Edits to a minibinder against a bacterial ParE-like toxin

The target was a bacterial ParE-like toxin domain-containing protein.

Target sequence: MICGQAGVAIYKASHTFWACYRKLPRNIQQLADKKFELLKQNPRHPSLRLKKTGSHWAARINRDYRALAIEDGDMLIWVWIGKHDEYTRRLG

Starting binder sequence: SLRERAVRLSEEFRREFERGSSVEVIRRIVRRLMGVYREAKRAGDSHTKVIMEVRFELTLERHPGPRPEYAEPIREFRAFMAANQ

In silico complex, binder last:
Amino acid sequence: MICGQAGVAIYKASHTFWACYRKLPRNIQQLADKKFELLKQNPRHPSLRLKKTGSHWAARINRDYRALAIEDGDMLIWVWIGKHDEYTRRLG
Amino acid sequence: SLRERAVRLSEEFRREFERGSSVEVIRRIVRRLMGVYREAKRAGDSHTKVIMEVRFELTLERHPGPRPEYAEPIREFRAFMAANQ
């Protein structure tokens, strides 16, 4: 179970995440970079809106963009980033 | 489960890598990792593939020194994962 306060959480991004990231507009890439620095500093930061939804964790990049992660032991592995309405079609 | 097997095998790799086991031990584990990775691909189990990739690279990243004796099996698994996305 990932809990940002219970112990040291390890935050990693998969190659599939980076493939999605490389397709993003430059300004969204820069915003994602800032959000992931915030995550490392304070996973409870309100602007992240980090929450568990079903088998995934989701974080907010801005109004239109989300990032998705899966849990693995004490790791949270980011697997996708993209537009909110494309979110359920990804991973396959 | 496939995910549980992948996790156990990834931990086996980490342990043998960190203790500096023979290259033959590492090659055998890498072949088993490739087998589980292929099963995950065939099953459409992208989460298991991601977990295996991340655990493998984390082992390499966290070890305090290079393992040049393992260069070939490392290259082999990386190439295998790239070819089986």

All structures were computed rather than measured, and each outcome came from comparing predicted interfaces.

The first design made the binder edits His47Arg and Pro66Leu. His47, on helix 3, had rested against target His56 and Ile70, while Pro66 had no steady contact. Versus the start, this variant was probably the stronger binder, and it became the working design. Arg47 kept the Ile70 contact and hydrogen-bonded to the target backbone at Ser55 and Glu71, although binder Arg3 lost its bond to Glu71. Arginine's reach plausibly helped, but Leu66, which stayed off the target, may also have contributed.

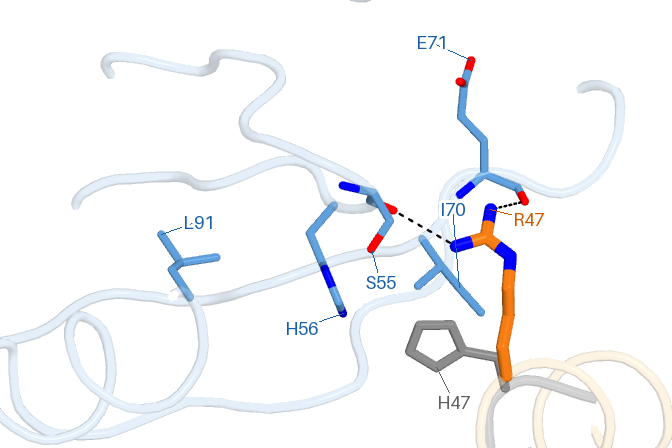
His47Arg near target Ser55, His56, Ile70 and Glu71, with the old side chain gray, the new one orange and the target blue. In every panel, a dashed line is a polar contact in that particular model; the text goes by what most predictions agree on, which may be fewer bonds.

Val30Ala and Arg32Glu on helix 2 came with Phe77Met and Phe80Tyr on helix 4, all at positions without steady target contact. Next to the working design, the variant was predicted to bind better, and all four edits were kept. The new residues also stayed clear of the target, and the contacts did not explain the gain.

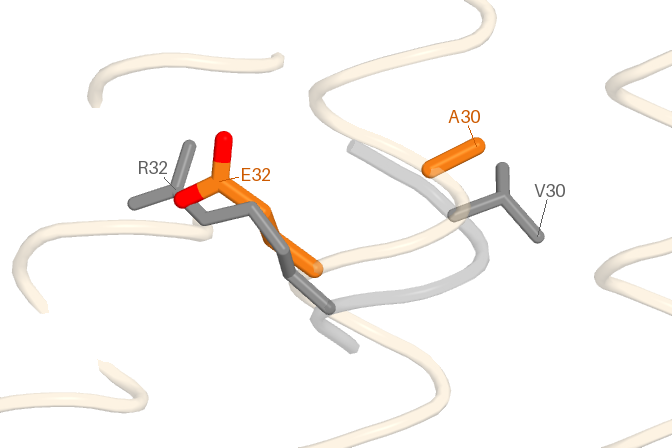
Val30Ala and Arg32Glu, with no target residue close enough to be drawn.

Lys41Arg, Leu58Met and Met81Ala followed. Only Leu58, on helix 3, had reached the target, grazing its Lys12 and Met75. The edits produced looser predicted binding and were dropped. Met58 settled against both residues, so the visible change did not account for the loss.

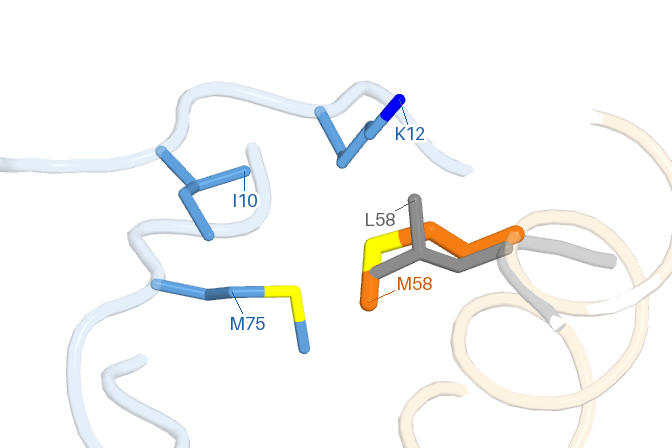
Leu58Met near target Ile10, Lys12 and Met75.

Ile51Ala, Leu58Ile and Glu61Lys all altered helix 3. Ile51 had lain against target Ile70 and Asp72, Leu58 had brushed Lys12 and Met75, and Glu61 had formed a salt bridge with Lys12. This variant was probably a far weaker binder than the working design. The model could not place it reliably, perhaps because alanine removed nonpolar surface and lysine set a positive charge opposite target Lys12.

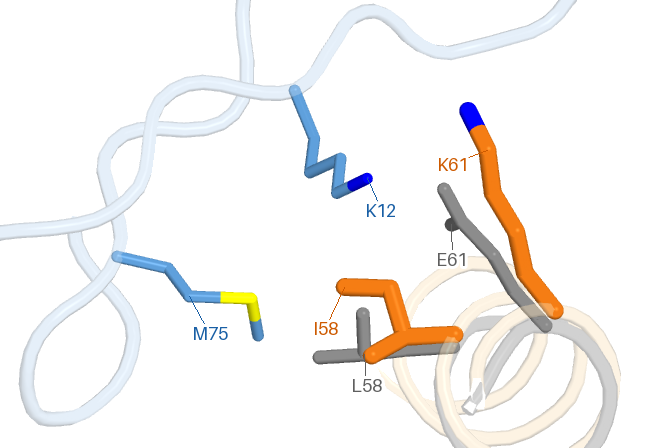
Glu61Lys and Leu58Ile near target Lys12 and Met75.

Leu58Met and Met81Ala were then tried as a pair, again replacing a marginal contact with target Lys12 and Met75 and a residue with none. The variant was predicted to bind worse than the working design and was discarded. Met58 again packed more fully, leaving the loss unexplained, but Lys41Arg was evidently not needed to cause it.

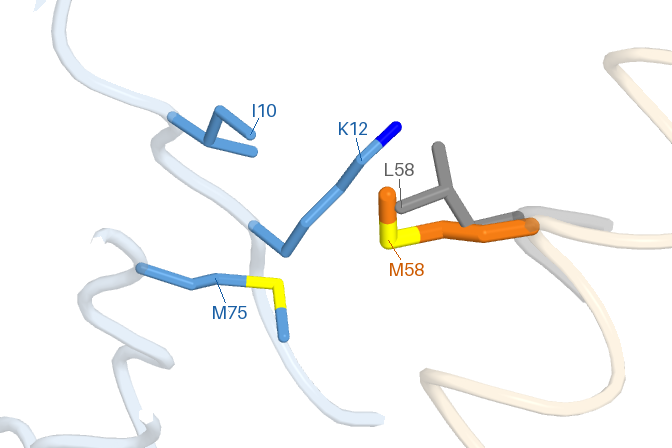
Leu58Met beside target Ile10, Lys12 and Met75.

Another design combined Arg3Lys, Arg47Phe, Val50Thr and Gln85Asn. Arg3 had no steady contact, Arg47 had engaged target Ser55 and Ile70, Val50 had touched Ser14, and Gln85 had touched His15. Compared with the working design, the edits gave much looser computed binding. No dependable pose emerged. Phenylalanine could not supply arginine's hydrogen bonding, one possible cause among several.

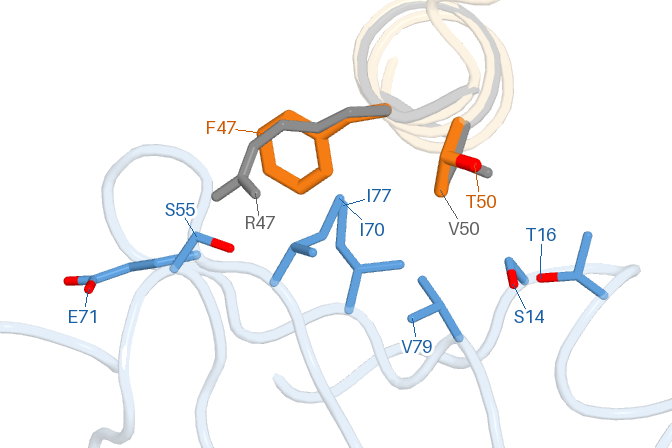
Arg47Phe and Val50Thr near target Ser14, Ser55, Ile70 and Glu71.

Lys49Ala was next combined with Leu58Met and Met81Ala. Lys49, on helix 3, and Met81 had no steady partners, and Leu58 had only skimmed target Lys12 and Met75. The variant was probably the stronger binder and became the working design. The binder shifted, with Met58 packing on those two residues, Ala81 meeting target His15 and Thr16, and Glu53 bonding to the His15 backbone instead of its side chain. Since the other two edits had fared worse as a pair, Lys49Ala made the difference in this setting. It made no contact itself, so removing the long lysine may have allowed the new seating.

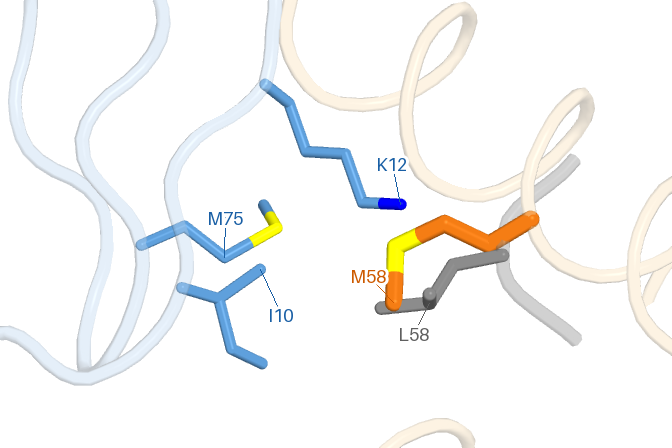
Leu58Met alongside target Ile10, Lys12 and Met75.

Arg14Ser, Val50Ile, Arg55Asn and Glu61Thr came together. Binder Arg14 had formed a salt bridge with target Asp74, Arg55 with Asp72 and Asp74, and Glu61 with Lys12, while Val50 had touched Ile70. Next to the working design, the variant was expected to bind far worse. Its placement was uncertain, plausibly because neutral side chains could sustain none of those charge pairs.

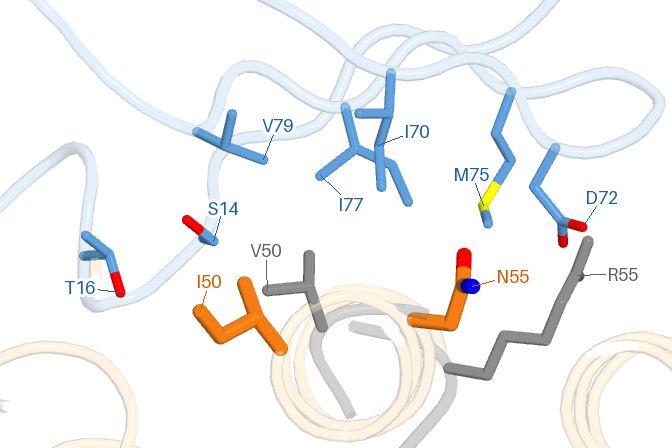
Arg55Asn and Val50Ile near target Ile70, Asp72 and Met75.

Ala6Gly on helix 1 and Lys41Arg on helix 2 changed residues without steady target contact. They produced looser predicted binding and were not kept. Neither new residue reached the target, but binder Val54 lost touch with target Met75. Glycine may have destabilized its helix.

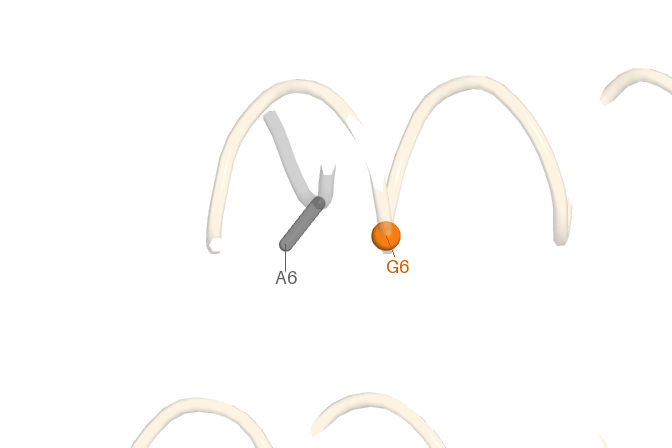
Ala6Gly, with no target residue near enough to be shown.

Arg78Met and Gln85Asn altered the binder's C-terminal end. Arg78 had leaned on target His15, and Gln85 had packed against Ala19 and Lys23 while bonding to the Cys20 backbone. Versus the working design, this was probably a much weaker binder. The pose moved, neither replacement held a contact, and binder Glu53 also left target His15. The shorter side chains may have lacked the reach to anchor this end.

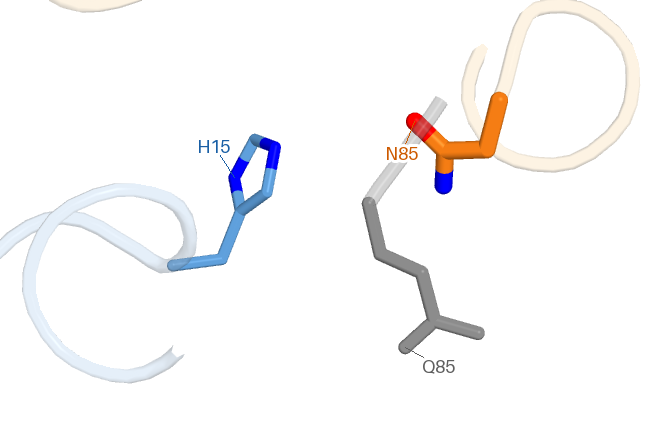
Gln85Asn with target His15.

Val50Phe and Arg78Gln replaced the binder's contacts with target Ile70 and His15, respectively. The variant was predicted to bind far worse than the working design. The model found no convincing arrangement. An aromatic ring may have crowded valine's site, though the loss of Arg78 could equally have mattered.

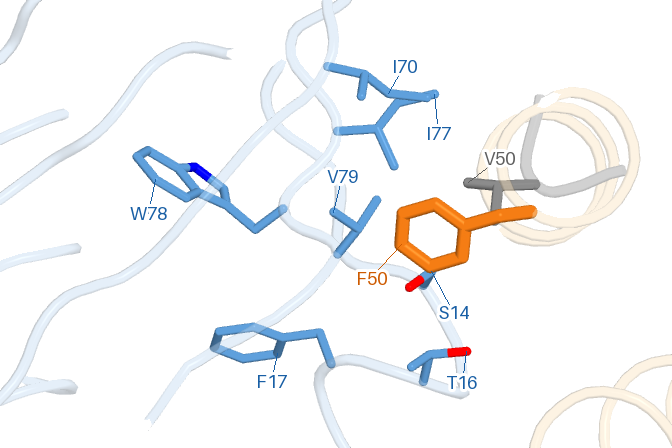
Val50Phe near target Phe17, Ile70, Ile77 and Val79.

Val50Ile and Glu53Asp were subtler edits. Val50 had touched target Ile70, and Glu53 had lain against His15 and bonded to its backbone. They gave much looser modelled binding than the working design. Ile50 met target Val79 instead, Asp53 held nothing, and binder Glu57, Arg78 and Ala81 all lost contacts with His15. Aspartate was perhaps too short, or isoleucine may have displaced the helix.

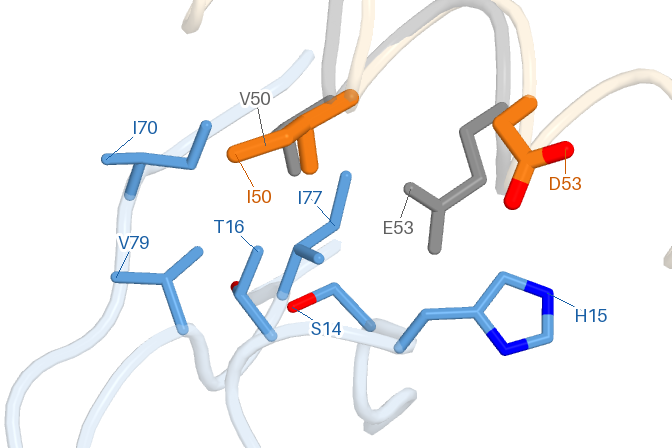
Val50Ile and Glu53Asp near target His15, Ile70 and Val79.

Arg14Phe and Val50Pro replaced the residues that had engaged target Asp74 and Ile70. Against the working design, the variant was probably a far weaker binder. Phe14 made no steady contact, while Pro50 touched target Ile70 and Val79, and binder Glu57 and Arg78 lost contacts with His15. The missing salt bridge and proline's tendency to distort helices were both plausible causes.

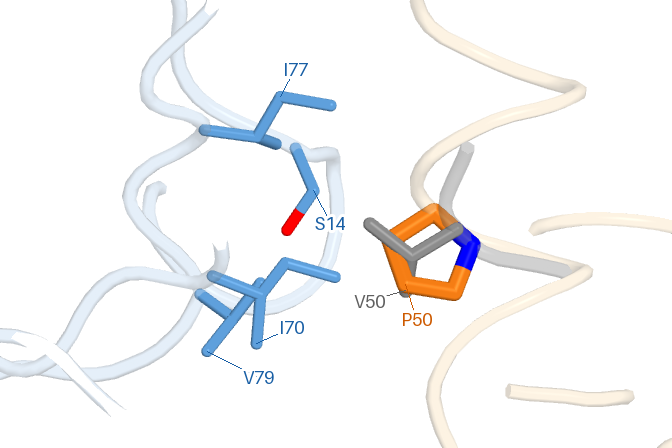
Val50Pro near target Ser14, Ile70, Ile77 and Val79.

Ser10Glu, Ile51Arg, Met58Thr and Arg78Gln were made together. Ser10 had grazed target Asp72, Ile51 had packed against Ile70 and Asp72, Met58 against Lys12 and Met75, and Arg78 against His15. The variant was expected to bind much worse than the working design. It could not be docked with confidence. Polar replacements probably spoiled nonpolar packing, and Glu10 may have repelled target Asp72.

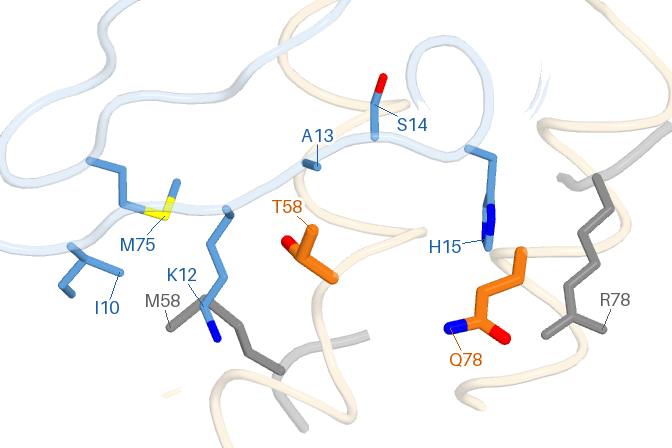
Met58Thr and Arg78Gln near target Lys12, His15 and Met75.

Arg47Val, Glu61Asp, Arg78Ile and Asn84Phe followed. Arg47 had bonded to the target backbone at Ser55 and Glu71, Glu61 had paired with Lys12, Arg78 had touched His15, and Asn84 had brushed Thr16. Predicted binding was far looser than for the working design. Val47 retained only packing on target Ile70, and the other replacements held no contact. Asp61 lost the salt bridge despite keeping its charge, suggesting that length mattered too.

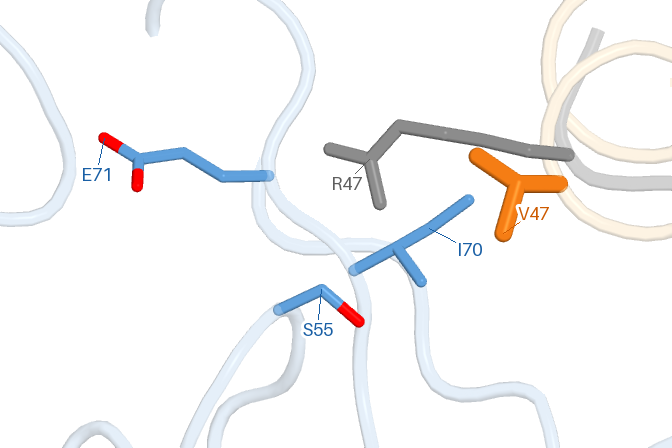
Arg47Val near target Ser55, Ile70 and Glu71.

Ile51Leu, Val54Thr, Met58Phe and Gln85Met formed another design. Ile51 had met target Ile70 and Asp72, Val54 had nestled among Lys12, Ser14, Met75 and Ile77, Met58 had covered Lys12 and Met75, and Gln85 had bonded to the Cys20 backbone. This was probably a much weaker binder than the working design. No trustworthy pose resulted, possibly because altered shapes and a new hydroxyl disrupted the central packing.

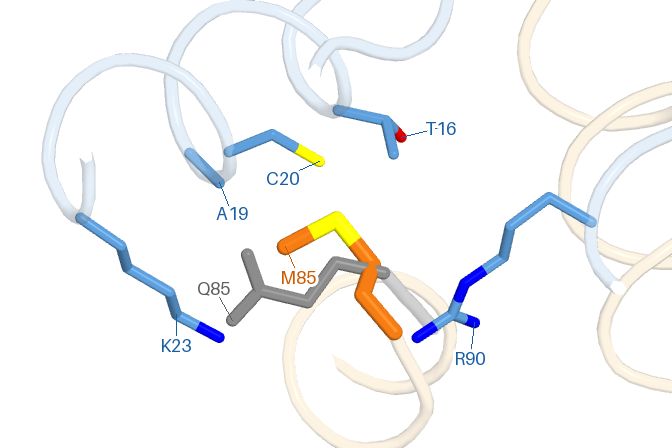
Gln85Met near target Ala19, Cys20 and Lys23.

Glu53Leu, Arg78Ala and Ala81Leu each changed a residue that had touched target His15. Next to the working design, the variant was predicted to bind far worse. Its position on the target was unresolved. Leu53 could not reproduce glutamate's hydrogen bond, and the other edits may have left a gap and a crowded spot.

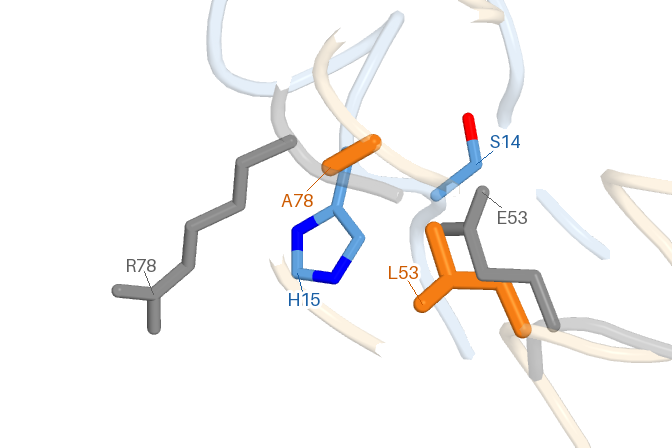
Glu53Leu and Arg78Ala near target Ser14 and His15.

Arg78His and Ala81Val replaced residues that had both packed against target His15, with Ala81 also meeting Thr16. They produced looser computed binding than the working design and were dropped. His78 kept its contact, but Val81 only grazed target Thr16, and binder Glu53 lost His15. Valine's extra bulk may have held the helix away.

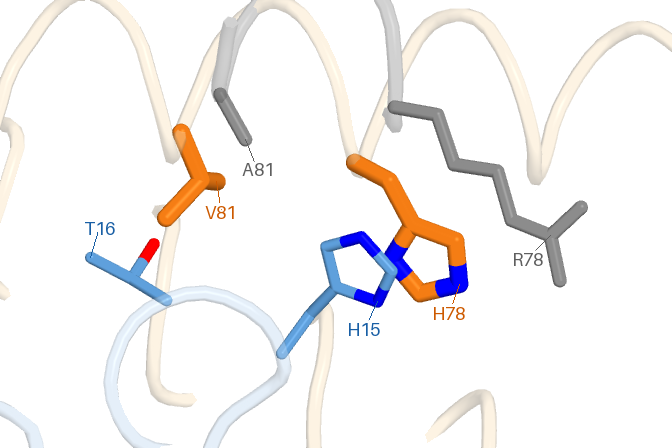
Ala81Val and Arg78His near target His15 and Thr16.

The best design overall was the one completed by Lys49Ala, Leu58Met and Met81Ala. It also carried Val30Ala, Arg32Glu, His47Arg, Pro66Leu, Phe77Met and Phe80Tyr, and was predicted to bind far better than the start, with a confidently modelled interface.

Final binder sequence: SLRERAVRLSEEFRREFERGSSVEVIRRIARELMGVYREAKRAGDSRTAVIMEVRFEMTLERHPGLRPEYAEPIREMRAYAAANQ

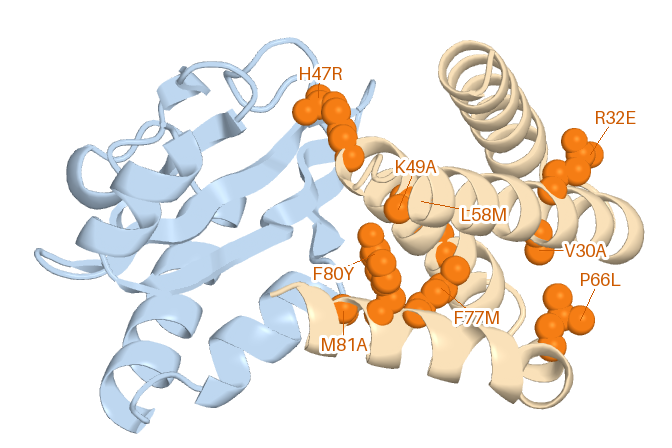
The final complex, with the target pale blue, the binder pale orange and side chains that differ from the start as orange spheres.

The predictions favored a binder whose helix 3 laid nonpolar Val50, Ile51, Val54 and Met58 across the target's strands around Lys12, Ile70, Met75 and Ile77. Long charged side chains bordered this patch, with binder Arg14 and Arg55 facing target Asp72 and Asp74, Glu61 facing Lys12, and Arg47 bonding to the backbone at Ser55 and Glu71. Target His15 was enclosed by binder Glu53, Glu57, Arg78 and Ala81, while Gln85 reached the target helix at Cys20. Alanine at binder position 81, like Met58, was favored only in company with Ala49.

The predictions disfavored shortening or neutralizing the charged contacts, adding polar groups to the central patch, replacing binder Val50 and enlarging Ala81. Because edits always came in groups, these preferences described combinations more securely than single residues.